Nanobody substitutions against an SRA1/Sec31 domain-containing protein

The target is an SRA1/Sec31 domain-containing protein from Allomyces macrogynus.

Target sequence: MTIPGWNDPNAAIFHAHLDDTADAAQDQVHARLAAVVDKVKAAPPAGLNTRIIADSEKRLQDVLQRLHTHALPTPLAAQIALVLDAYEAQNADETARQLQTLSTSFVDESRWIVGLRRLLAA

Starting nanobody, numbered sequentially: QVQLQESGGGLVQAGGSLRLSCAASGGTSSLGVMGWFRQAPGKEREFVAASLLALGRRYYADSVRGRFTISRDNAKNTVYLEMNSLKPEDTAVYYCAAMTGVPPEFYEVSSYAFWGQGTQVTVSS

Folding the sequences together gives this model.
Amino acid sequence: MTIPGWNDPNAAIFHAHLDDTADAAQDQVHARLAAVVDKVKAAPPAGLNTRIIADSEKRLQDVLQRLHTHALPTPLAAQIALVLDAYEAQNADETARQLQTLSTSFVDESRWIVGLRRLLAA
Amino acid sequence: QVQLQESGGGLVQAGGSLRLSCAASGGTSSLGVMGWFRQAPGKEREFVAASLLALGRRYYADSVRGRFTISRDNAKNTVYLEMNSLKPEDTAVYYCAAMTGVPPEFYEVSSYAFWGQGTQVTVSS
């Protein structure tokens, strides 16, 4: 899914003006997501064994690589950032809501989103 | 629930400038997009600008690109629409809108769950 043409067609509104800092924003999201993986590996939460952590990390390699190469659609990167904002604020209810929105809005991304959900579930 | 309050509308001469504000309150932590729509008499509500709040990305309708700027202050609960080089065709009621998350359809009226009551902008020749 890409930004151009992913919406229902409405030619009157689809001249989006992208910010010049798009690459830096995806670098920040990449670093934050990688830090979650490192944190969970260093201090595995109760109920999350090393095999589940390893599988989750493997699933996340797709999105981590796409963030690193700046290949993610901007809405997807922004939705990941909302999940991370809630997680970093230690707001479990909001983290769950933002994960649900991530899943329902980006249905083709389900394989790595399952991995993210497992790592954030604590 | 999220409540939005616009301010800053008014009467301005063509070529002039105006700054609209939209203050958001009540459960704002889930907001992924805040934006502006407008409705001229006899026309449907149309997209003007949006800010993706987590990444600060900004989008504009073609009719306003280069003249309008959406921005946010450090409080994160207020967005602005700075309107420069105003034309009579910019005359409309301007609505602030917000939604949770960042779905791909963030250009569409139907995607926004929260709306302000609108502020009138009138551009005279």

All structures and effects on binding here come from a prediction model's assessment of the interface, not from measurement.

The first mutant changes the binder's L to G at position 52 in CDR2 and F to Y at position 106 in CDR3. L52 grazes target T74, P75 and A78, and binder F106 grazes P75. The mutant is a poorer predicted binder than the starting design, which remains the current lead. The model cannot place it reliably. Glycine may loosen CDR2, or the added hydroxyl may fit badly.

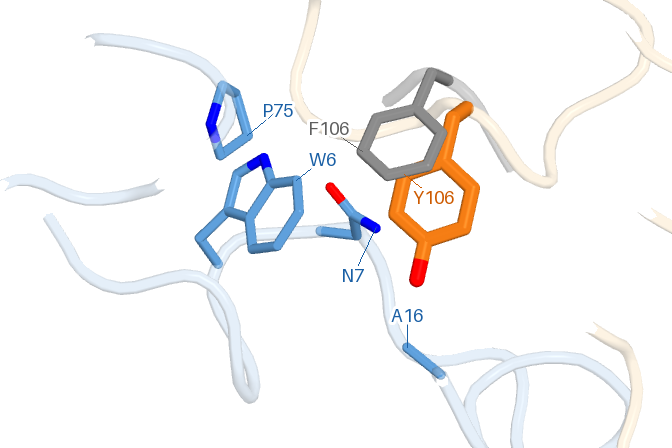
F to Y at binder position 106, overlaid on the earlier pose, with the old side chain gray, the new one orange and target W6, N7, A16 and P75 blue. Throughout, dashed lines are the polar contacts of just the one model drawn; the description keeps to bonds found in a majority of the models.

Next comes L to I at position 52 alone, at the same light contact with target T74, P75 and A78. Predicted affinity falls. No dependable pose emerges. Since isoleucine keeps leucine's size and hydrophobicity, the position appears sensitive to shape, perhaps to branching near the backbone.

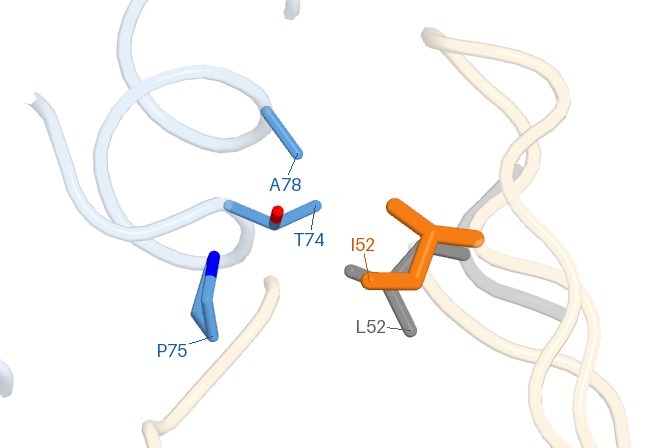
L to I at binder position 52, beside target T74, P75 and A78.

Another mutant pairs L to F at position 52 with L to Q at position 55. Binder L52 brushes the target around P75, while L55 rests against target A25, A77 and A78. The pair is predicted to bind worse, with no clear placement. The ring may crowd position 52, and a polar amide is probably a poor partner for alanine methyl groups.

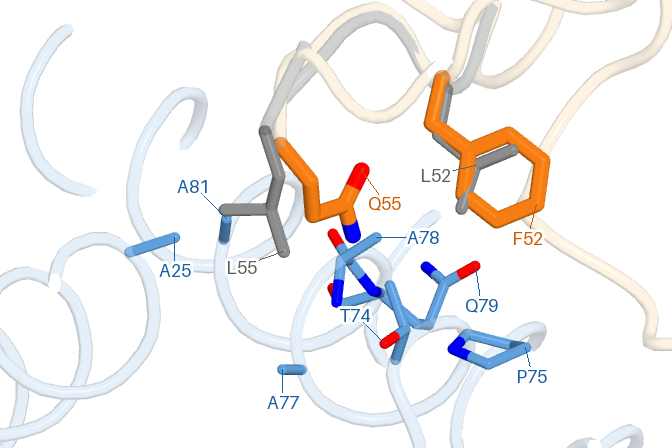
L to F at binder position 52 and L to Q at 55, overlaid on the earlier pose near target A25, T74, P75, A77 and A78.

In CDR3, P to E at position 104 replaces a proline lying against target W6 and F106. This substitution is predicted to destabilize the complex. Its contacts are uncertain, but glutamate would bring a charge to an aromatic surface and remove proline's restraint on the loop.

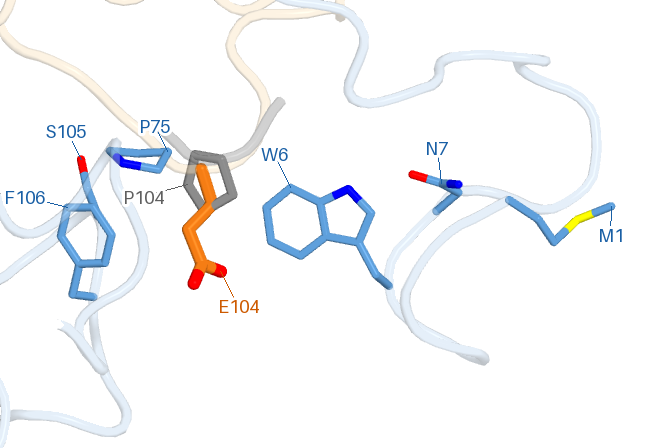
P to E at binder position 104, near target W6, S105 and F106.

V to L at position 102 lengthens a binder side chain that sits on target P75 and A78, at a site that also makes a backbone hydrogen bond to target Q79. By the model, the mutant is less likely to bind. It has no settled pose; leucine may be too long to preserve that close approach.

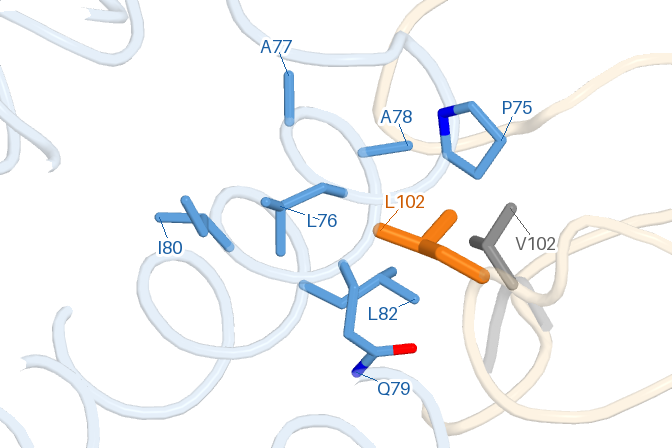
V to L at binder position 102, overlaid on the earlier pose near target P75, A78 and Q79.

S to G at position 30 is tried with A to E at position 54. Binder S30, in CDR1, makes a backbone hydrogen bond to target Q98, and binder A54 meets target L82. The result is a poorer predicted binder whose position on the target is unclear. Either a charge beside leucine or a more flexible CDR1 could be responsible.

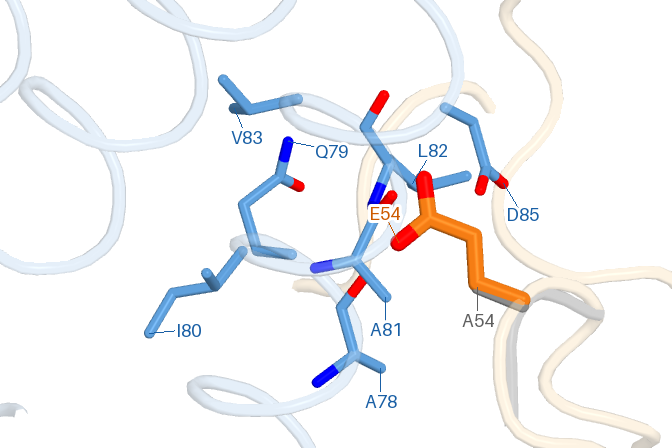
A to E at binder position 54, overlaid on the earlier pose near target A81, L82 and D85.

S to I at position 29 alters a CDR1 residue that only skims target E94. Predicted affinity rises, and this mutant becomes the current lead. Binder I29 lightly touches target R97, while the backbone hydrogen bond from binder S30 to target Q98 disappears. These contacts do not explain the gain.

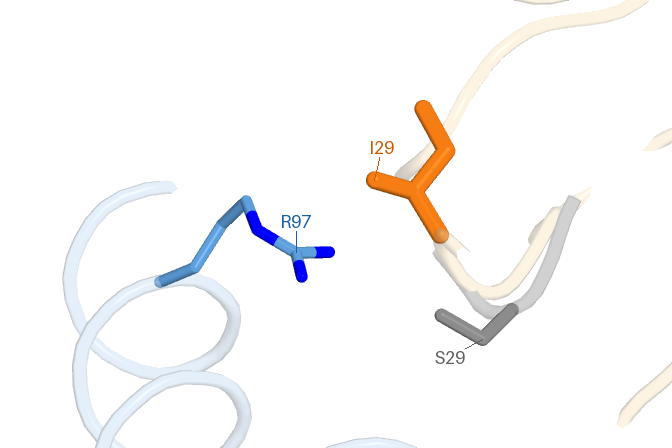
S to I at binder position 29 near target R97, with the old binder overlaid on the new pose.

The next mutant combines P to F at position 104 and F to W at position 106. In the current lead, P104 lies against target S105 and F106, and the binder's own F106 lies against target P75. The mutant is predicted to bind far worse. The model finds no convincing pose. Two enlarged side chains may overfill the site, or losing proline may reshape CDR3.

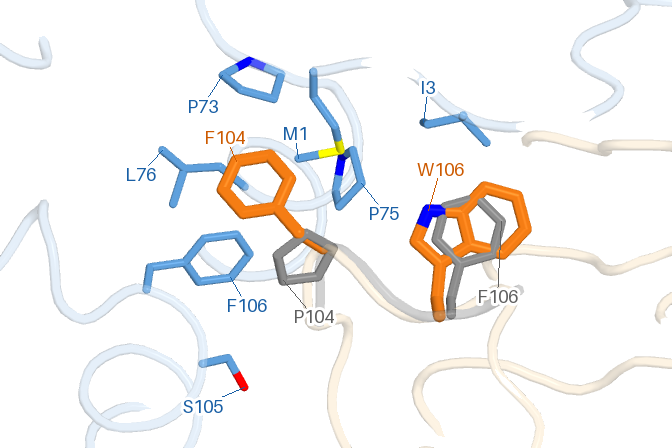
P to F at binder position 104 and F to W at 106, overlaid on the earlier pose near target P75, S105 and F106.

Y to R at position 59 replaces a CDR2 ring in marginal contact with target T74. Predicted affinity drops, and the placement becomes unreliable. So faint a contact hardly accounts for this, though the ring may support the binding surface in a way that a flexible, charged chain cannot.

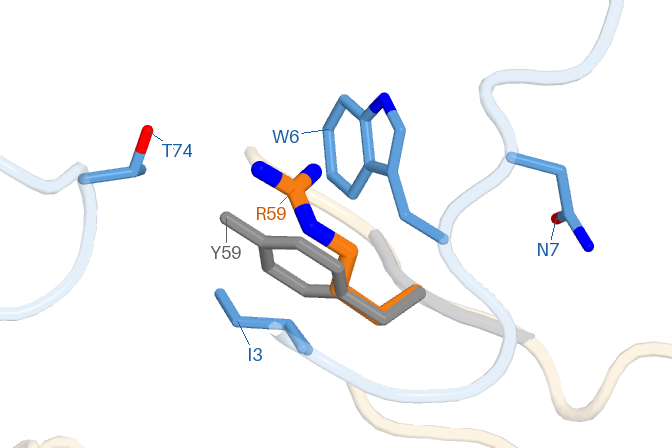
Y to R at binder position 59, overlaid on the earlier pose near target I3, W6, N7 and T74.

V to I at position 33 and Y to W at position 107 change binder residues with no consistent target contact in the current lead. Predicted affinity is about the same, so neither is kept. Binder W107 reaches target F14 and binder L53 now meets target L82, while I33 still makes no lasting contact. Extra contacts evidently need not improve the prediction.

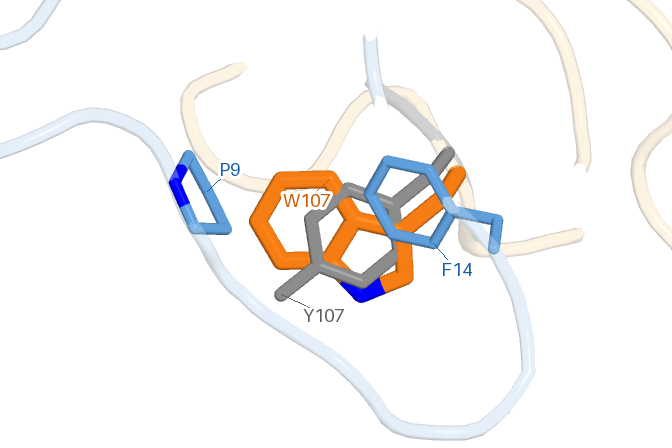
Y to W at binder position 107 near target P9 and F14, with the old binder overlaid on the new pose.

L to G at position 55 removes a binder side chain that covers target A77, A78 and A81 in the current lead. The mutant is a much poorer predicted binder and cannot be placed with confidence. The likely cause is lost hydrophobic cover over this alanine-rich helix face, possibly compounded by a looser loop.

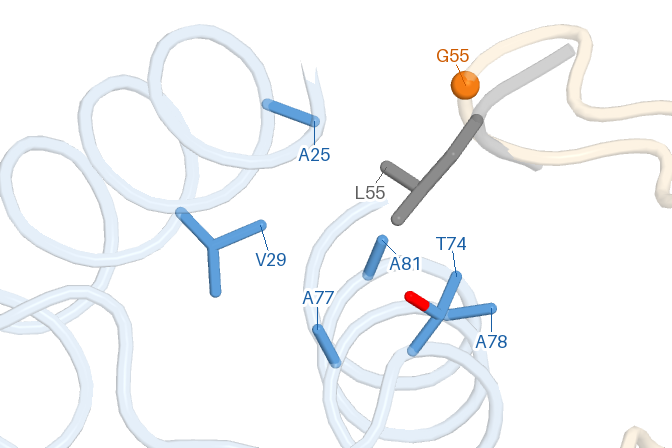
L to G at binder position 55, overlaid on the earlier pose near target A77, A78 and A81.

V to M at position 102 returns to the binder valine that nestles against target P75 and A78 and hydrogen bonds through the backbone to Q79. This is predicted to destabilize the complex greatly. No trustworthy pose results. Like leucine, methionine is hydrophobic but longer than valine, which suggests that space here is limited.

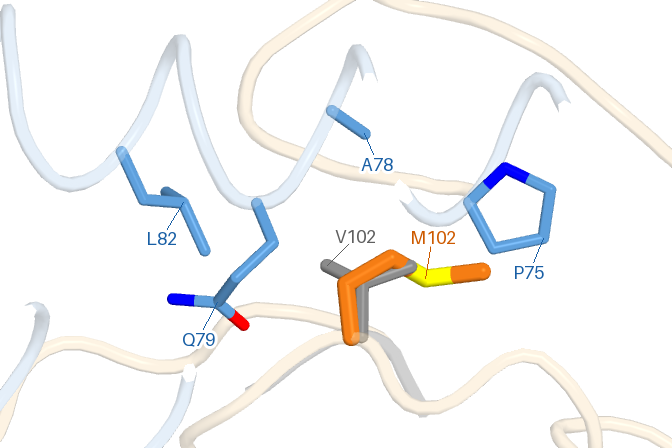
V to M at binder position 102, overlaid on the earlier pose near target P75, A78, Q79 and L82.

A to L at position 54 comes with F to L at position 106. Binder A54 contacts target L82, and binder F106 contacts target P75. The model rates this mutant less likely to bind than the current lead and leaves its contacts unresolved. Leucine could be too bulky at 54, or a poor substitute for a ring at 106.

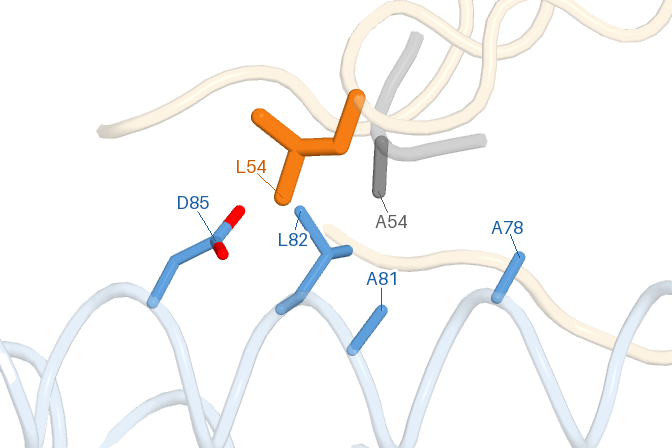
A to L at binder position 54, overlaid on the earlier pose near target A78, A81, L82 and D85.

L to I at position 31 is combined with F to W at position 106. Binder L31 just reaches target L82, and binder F106 rests on target P75. The mutant is a better predicted binder and becomes the current lead, adding both substitutions to I29. I31 and W106 keep the same partners, and binder T100 gains a hydrogen bond to target R97. A broader ring may suit the proline, but neither substitution can be credited alone. Since W106 is tolerated here, suspicion for its earlier showing shifts toward the accompanying P to F at position 104.

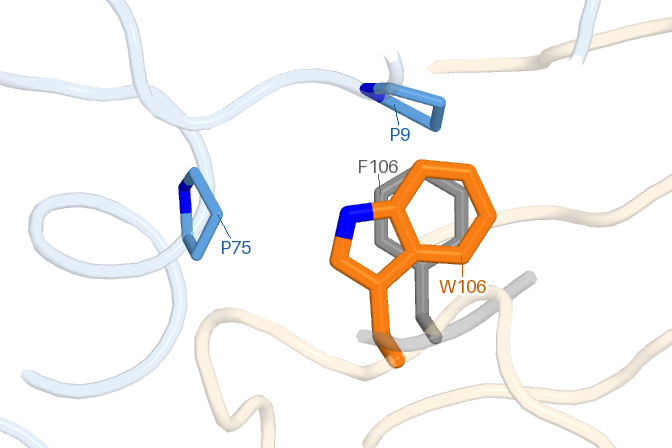
F to W at binder position 106 near target P9 and P75, with the old binder overlaid on the new pose.

Y to L at position 59 is paired with V to I at position 102. Binder Y59 now leans on target A16, while V102 retains its contacts with target P75, A78 and Q79. Predicted affinity falls sharply, and the pose is uncertain. Both positions have fared poorly when changed alone, so the lost ring, the extra bulk at 102, or both may matter.

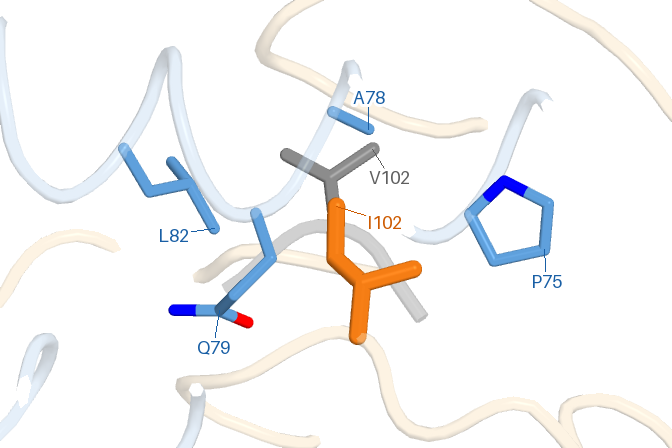
V to I at binder position 102, beside target P75, A78, Q79 and L82.

S to P at position 30 replaces a serine that, in the current lead, hydrogen bonds to target E94 through backbone and side chain. The mutant is predicted to bind worse. Binder P30 still touches E94, but the hydrogen bonds are gone. Proline has neither a backbone NH nor a hydroxyl to donate, which probably explains the loss.

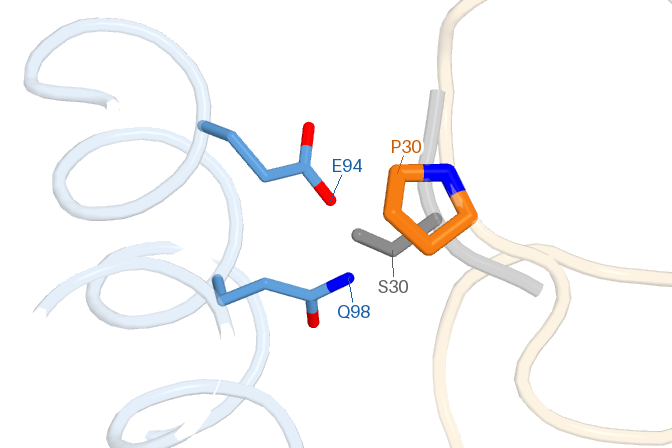
S to P at binder position 30, beside target E94 and Q98.

R to V at position 57 shortens a CDR2 residue that lies against target A22 and T74 and hydrogen bonds to T74. Predicted affinity rises greatly, making this mutant the current lead. Binder V57 gives up the hydrogen bond but fits against target L18, A22 and T74, and binder L52 settles onto target A78. A compact, uncharged side chain likely suits this largely nonpolar patch and lets CDR2 sit closer.

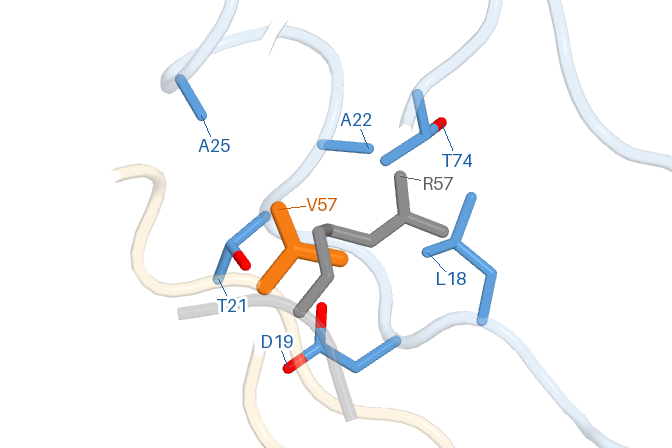
R to V at binder position 57, beside target L18, A22 and T74.

This mutant is the best design overall and a far better predicted binder than the start. It carries S to I at position 29, L to I at position 31, R to V at position 57 and F to W at position 106.

Final nanobody: QVQLQESGGGLVQAGGSLRLSCAASGGTISIGVMGWFRQAPGKEREFVAASLLALGVRYYADSVRGRFTISRDNAKNTVYLEMNSLKPEDTAVYYCAAMTGVPPEWYEVSSYAFWGQGTQVTVSS

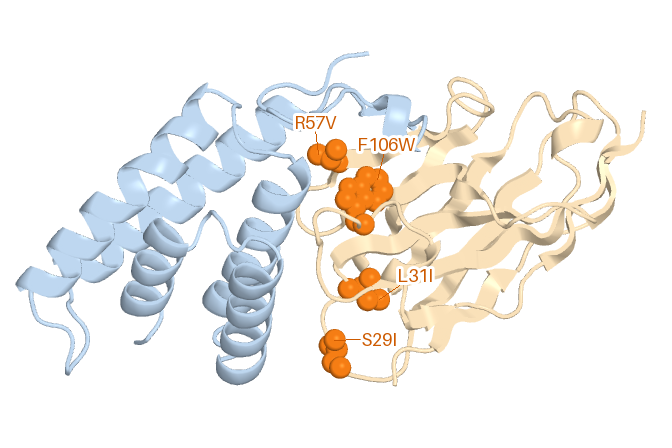
The final complex, with the target pale blue, the binder pale orange and side chains that differ from the start as orange spheres.

The predictions favor closely fitted hydrophobic side chains against this target's helices. In the confidently modelled final interface, CDR2 supplies leucine at 52 against target A78, a small alanine at 54 against A81 and L82, and leucine at 55 over A25, A77 and A78. The clearest gain comes from a compact valine at 57 against target L18, A22 and T74. In CDR3, the predictions favor valine at 102 on target P75 and A78, proline at 104 on target S105 and F106, and aromatic rings at 106 and 107 on target F14, with 106 also covering P75. Binder Y59 adds a ring against target F14, A16 and L18.

Polar contacts complete the modelled interface. Binder R58, Y60 and D62 pair backbone to backbone with target D19, H17 and H15, and R58 forms a salt bridge with D19, though none of these binder positions is varied here. Binder position 30 appears to need hydrogen bond donors for target E94.

The predictions disfavor longer side chains at binder position 102, loss of the side chain at 55, isoleucine at 52, proline at 30, and charged replacements for Y59 or P104. Enlarging A54 also looks unfavorable, though that evidence comes only from paired substitutions.